Q: Which surface of dephospho-CoA kinase does this nanobody cover?
Target: MLKVGLTGGIGAGKSEVSRLLVEYGAVLIDADRVAREVVAPGTPGLAAVVEAFGPEILAPDGSLDRPRLGALVFNDPDKLALLNSIVHPLVGARSRALEQAAAEDAVVVHDVPLLTENGLAPLYDVVVVVDVAPETQLDRLVRLRGMTEEDARARMAAQATREERRKIADIVIDNDVPLEQLRRRVREVWEELVRRAHAAAPAARSAEPEATGGASEQTPQE
Starting nanobody: QVQLQESGGGLVQAGGSLRLSCAASGTTVSINIMGWYRQAPGKERELVASITSGGRTNYADSVKGRFTISRDNAKNTVYLQMNSLKPEDTAVYYCAVAIRLYPDGVDYRLYWGQGTQVTVSS

This is the structural model for those sequences.
Amino acid sequence: MLKVGLTGGIGAGKSEVSRLLVEYGAVLIDADRVAREVVAPGTPGLAAVVEAFGPEILAPDGSLDRPRLGALVFNDPDKLALLNSIVHPLVGARSRALEQAAAEDAVVVHDVPLLTENGLAPLYDVVVVVDVAPETQLDRLVRLRGMTEEDARARMAAQATREERRKIADIVIDNDVPLEQLRRRVREVWEELVRRAHAAAPAARSAEPEATGGASEQTPQE
Amino acid sequence: QVQLQESGGGLVQAGGSLRLSCAASGTTVSINIMGWYRQAPGKERELVASITSGGRTNYADSVKGRFTISRDNAKNTVYLQMNSLKPEDTAVYYCAVAIRLYPDGVDYRLYWGQGTQVTVSS
């Protein structure tokens, strides 16, 4: 199994690349979706959080009011520790279950929007960055998302720079190109990832320590 | 590595003003909850002010109307503007960040700066 971290700046088109990788055979793990799902309405995770913090941390629709919960636990470090003791094991267990359900030679792609900003590169065997020029990011955010130029620039400035993302990348996918060229590039990247997954499978069975999911996981390599 | 560097502390007369700065590295201030705590001699560390990723602010009752938290995302910096300072505001002021590992998650890590001394003379 090859553990791939996929990231890119706002407006870079990471979702298009992930969709193509899935079309070619990647197992996609949306890291943000996993983190959301473990505390979704109707889950044991949400029930545990409500038991610990009371129902006032719920929005009217029964989901977590994340800004309210975040502010509450920031204002009280003991509550922060309690929240983490509930949520961290759930995220880890869900991530491991998804990875273990994959084939031994699978390419498992984690969609991680904040991979660069939170220093998560060591958690992955390969980091793939979807890249566009800042001018292209701005243009797409304004024309396609309907943002003002000022808001688009502010959101770009709140993220890691293009240079910072490229610095951690093992593979860069340029999305300043027509869709046909993007498809060809993503197929090339897919074939490389498959080769790496195949090369790692026999060695991983004999030498690799068991990987754990989540932010505190070891790298799969020992 | 997440690092928080406070500056702007010092000695000031009662009624005066100071602006504290917290420059962050290894994390992005705009996507995290940032804030200021203080610890006076012989007292527990207490929240002074916080700002969420969405820009919602919170203040301790003792500083409401006198202190303002803000951030500059381009400089990756959080500020505490302290006006109408009183001797009871004398403390070590700590910058803090609660980092979410995932945007839609609720698993946080808390990091602290080394602190900066604020002394308000009568």

A: A largely helical one. The binder's CDR3 lies across target residues A31 to V39 and L64 to V87, its framework meets F74 to P77, and its CDR1 reaches L114, E117 and A158. Numbering runs sequentially along each chain, not by an antibody scheme. All structures and binding effects here are computed and would need experiments to confirm them.

Q: The binder's Y108, in CDR3, rests against target G70, V73, L80 and L83, with a backbone hydrogen bond to N84. Should I prioritize Y108→F?

A: No particular reason; predicted binding is about unchanged. Phenylalanine keeps all those contacts, though binder D107 loses touch with target V87. The hydroxyl appears dispensable. The starting design remains the current lead.

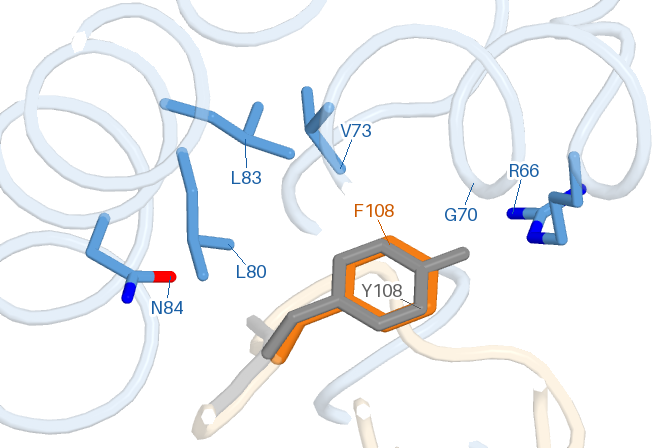
Y108→F beside target G70, V73, L80, L83 and N84, with the old side chain gray, the new one orange and target residues blue. The close-ups each come from a single predicted structure, whose polar contacts are dashed; only those that persist from model to model count as bonds in the text.

Q: Binder Y102, also in CDR3, lies against target A31, D32 and A35. Estimate whether Y102→L improves, impairs or maintains binding.

A: It likely impairs it. The candidate has no reliable modelled placement, so its contacts are unknown. Leucine may be a poor replacement for tyrosine's flat ring and polar tip against this helix.

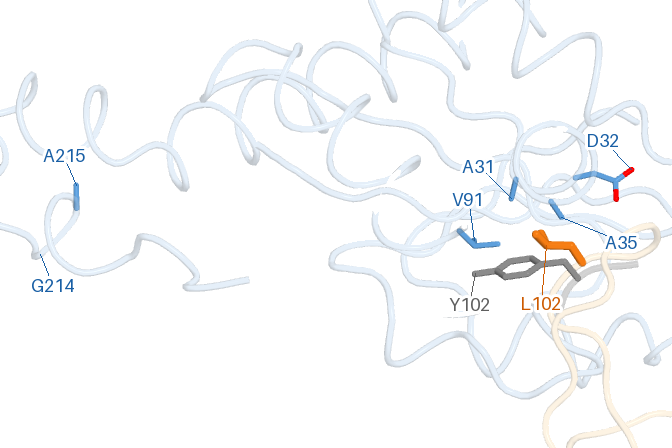
Y102→L with target A31, D32 and A35.

Q: Back to Y108 and its nonpolar neighbours on the target. Is Y108→E a good or bad idea?

A: Bad idea; predicted binding drops sharply, and no convincing pose emerges. Putting a carboxylate among valine and leucines probably costs hydration with little in return.

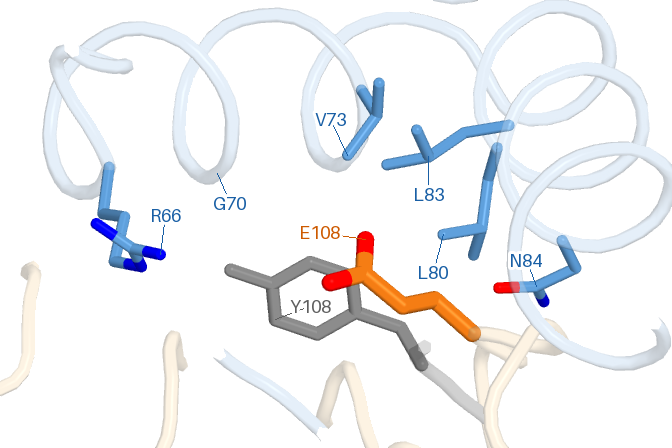
Y108→E overlaid on the earlier pose, near target V73, L80 and L83.

Q: Does Y102→F, at the position touching target A31, D32 and A35, make the binder stickier?

A: No, it is predicted to be less sticky, and its placement is uncertain. Since both leucine and phenylalanine fall short, the hydroxyl may matter here, although the starting contacts show no hydrogen bond to explain why.

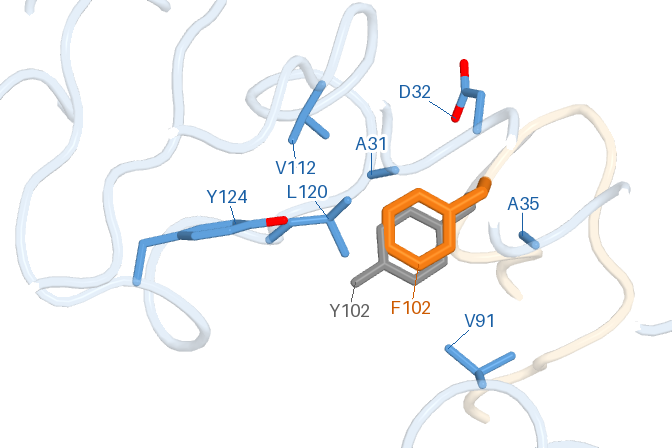
Y102→F with target A31, D32 and A35.

Q: Binder T27, in CDR1, only grazes target E117 and N118. Is T27→K an upgrade over the current lead?

A: Yes, a predicted upgrade, and it becomes the current lead. Lysine settles against E117, where a long, positive side chain plausibly suits the acidic surface. Other contacts shift too: binder V29 gains target A158 and Q159, and binder L101 gains N118. Meanwhile binder S30 loses its hydrogen bond to A158, I31 leaves L114, and D107 leaves V87. The benefit may therefore extend beyond charge.

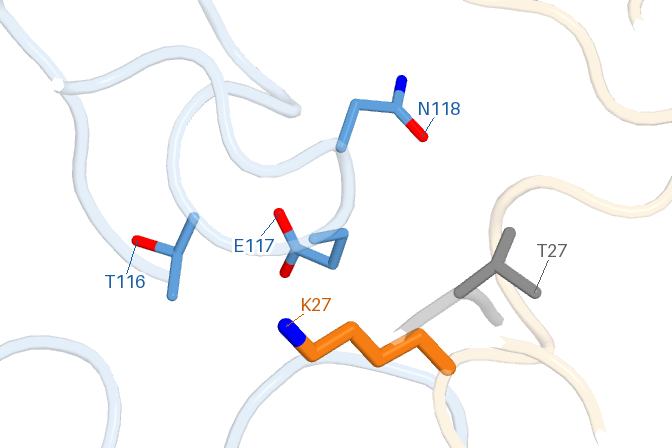
T27→K with target T116, E117 and N118.

Q: Binder G35, in CDR1, has only marginal contact with target F74. Should I prioritize G35→L?

A: No, deprioritize it; predicted binding falls steeply, with no dependable pose. Binder I33, Y37, L47, S50, A96 and A98 already surround F74 in the starting model, so glycine may be leaving room that the ring needs.

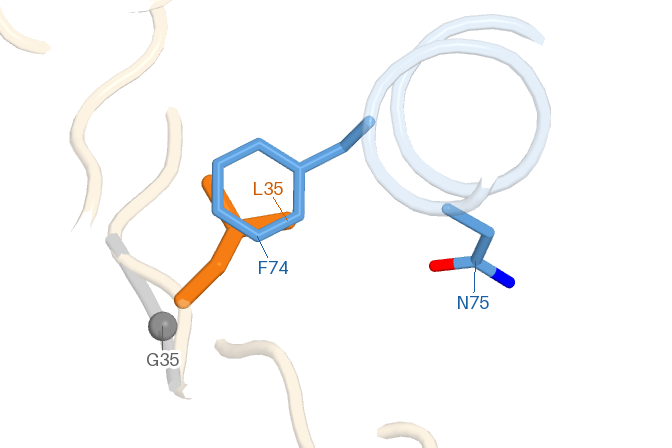
G35→L overlaid on the earlier pose, near target F74 and N75.

Q: Binder V97, in CDR3, also just brushes target F74. What is your estimate for V97→D?

A: It likely impairs binding severely, and the complex cannot be modelled with confidence. So faint a contact hardly explains that. Valine favors β-strands and aspartate does not, so the substitution may unsettle the base of CDR3.

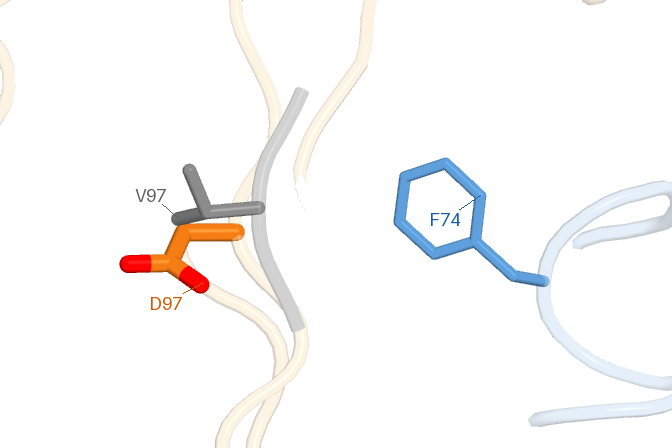
V97→D with target F74.

Q: Returning to G35 at the edge of target F74, is G35→W a good or bad idea?

A: Bad idea; computed binding drops a long way, leaving no trustworthy pose. Aromatic rings can pack well together, but only given space. Like leucine, tryptophan probably crowds the site.

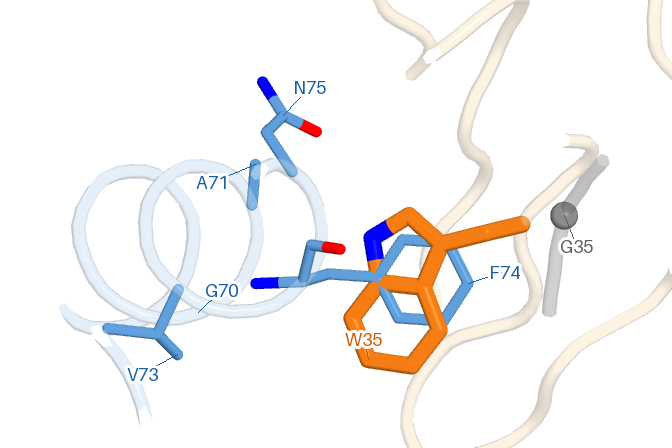
G35→W overlaid on the earlier pose, near target G70, V73 and F74.

Q: In the current lead, binder Y108 touches target G70 and keeps its backbone bond to N84. Does Y108→D make it stickier?

A: No, far less sticky by prediction, and its position on the target is unresolved. Both acids fare badly while phenylalanine is tolerated, suggesting that this site prefers an uncharged ring.

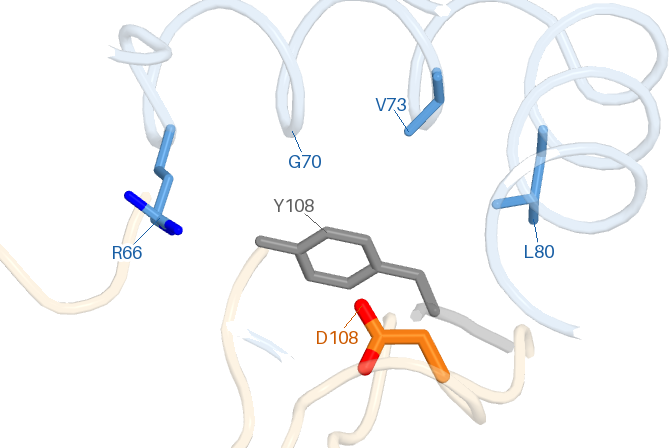
Y108→D overlaid on the earlier pose, near target G70, V73 and L80.

Q: Binder A96, at the start of CDR3, sits against target F74. Is A96→M an upgrade?

A: No, it is a large predicted downgrade, without a credible pose. Methionine is suitably nonpolar, but alanine already reaches the ring, so the extra length probably has nowhere to go.

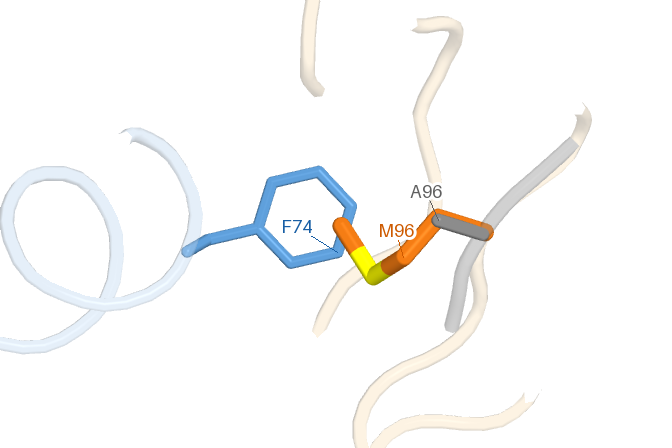
A96→M overlaid on the earlier pose, beside target F74.

Q: Binder P103, in CDR3, contacts target D32 and L114. Should I prioritize P103→M?

A: Yes; predicted binding rises, and this candidate becomes the current lead, retaining K27. Methionine keeps both contacts and adds a backbone hydrogen bond to D32. Proline lacks a backbone NH, so replacing it plausibly supplies the donor, while the flexible, nonpolar side chain still suits L114.

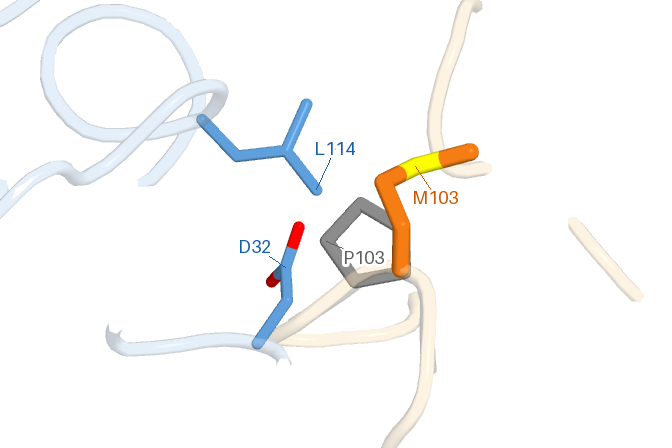
P103→M with target D32 and L114.

Q: Next door, binder D104 forms a salt bridge with target R36 and a backbone hydrogen bond to R66, while pressing close to the similarly charged D32. How do you expect D104→E to affect binding?

A: It likely impairs it greatly, and no pose is convincing. The charge is the same, so reach may be the issue: an extra methylene could misalign the carboxylate with R36 or push it toward D32.

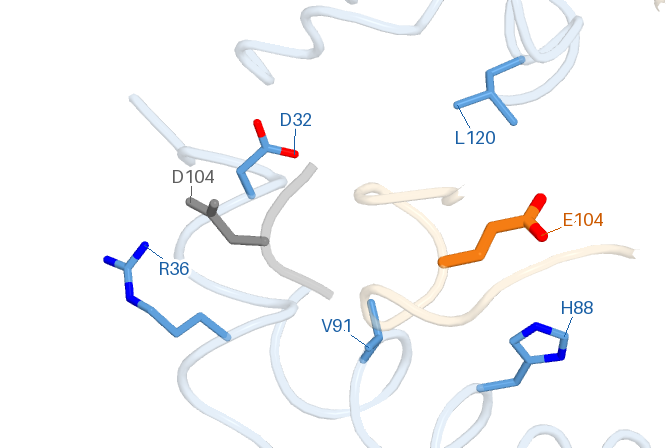
D104→E overlaid on the earlier pose, near target D32, R36 and H88.

Q: Binder A98, in CDR3, leans on target F74. Is A98→L a good or bad idea?

A: Good idea; predicted affinity rises, making this the current lead, with K27 and M103 kept. Leucine holds on to F74 and also reaches G70, V73 and L80, apparently filling spare nonpolar space. Elsewhere, binder S30 gains a hydrogen bond to target N118 and V106 gains contact with V39, while binder N58 loses its hydrogen bond to N75.

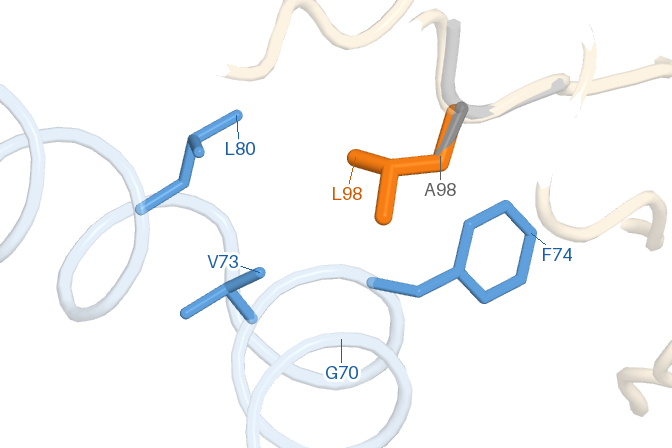
A98→L with target G70, V73, F74 and L80.

Q: Binder V106, in CDR3, nestles among target V39, L64, L69, L83 and V87. Does V106→I make it stickier?

A: No, it is predicted to be about equally sticky, so valine stays. Isoleucine trades contact with L83 for R66 and keeps the rest. The pocket seems to accept either branched side chain.

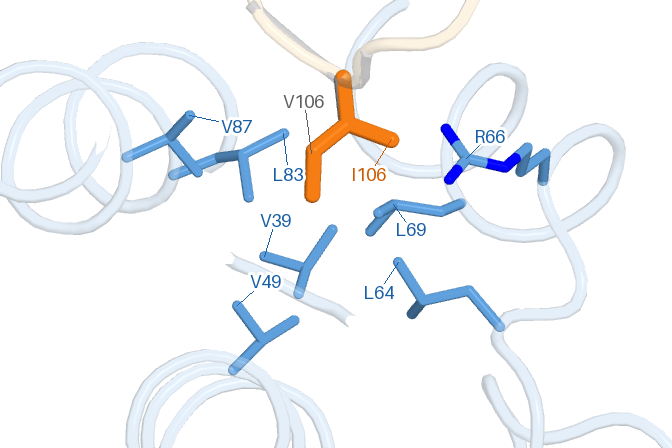
V106→I with target V39, L64, R66, L69, L83 and V87.

Q: Which design comes out best overall?

A: The one carrying T27→K + A98→L + P103→M. It is predicted to bind far better than the start, with moderate confidence in the modelled interface, where binder K27 also forms a salt bridge with target E164.
Final nanobody: QVQLQESGGGLVQAGGSLRLSCAASGKTVSINIMGWYRQAPGKERELVASITSGGRTNYADSVKGRFTISRDNAKNTVYLQMNSLKPEDTAVYYCAVLIRLYMDGVDYRLYWGQGTQVTVSS

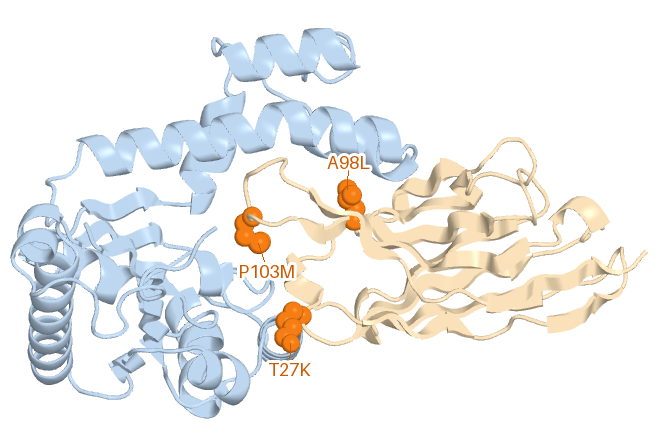
The final complex, with the target pale blue, the binder pale orange and the substituted side chains as orange spheres.

Q: What does this target want from a binder?

A: The predictions favor a close fit around target F74, enclosed by binder I33, Y37, L47, S50 and L110. Leucine at binder position 98 extends that packing, while 35 and 96 do best staying small and 97 prefers valine to aspartate. The neighbouring nonpolar surface suits valine or isoleucine at 106 and tyrosine or phenylalanine at 108.

Along the target helix bearing D32 and R36, they favor binder tyrosine at 102, methionine with its free backbone NH at 103, and aspartate at 104. Near target E117 and E164, they favor lysine at 27. They argue against bulk at 35 or 96, acids at 97 or 108, and assuming that conservative substitutions at 102 or 104 are harmless.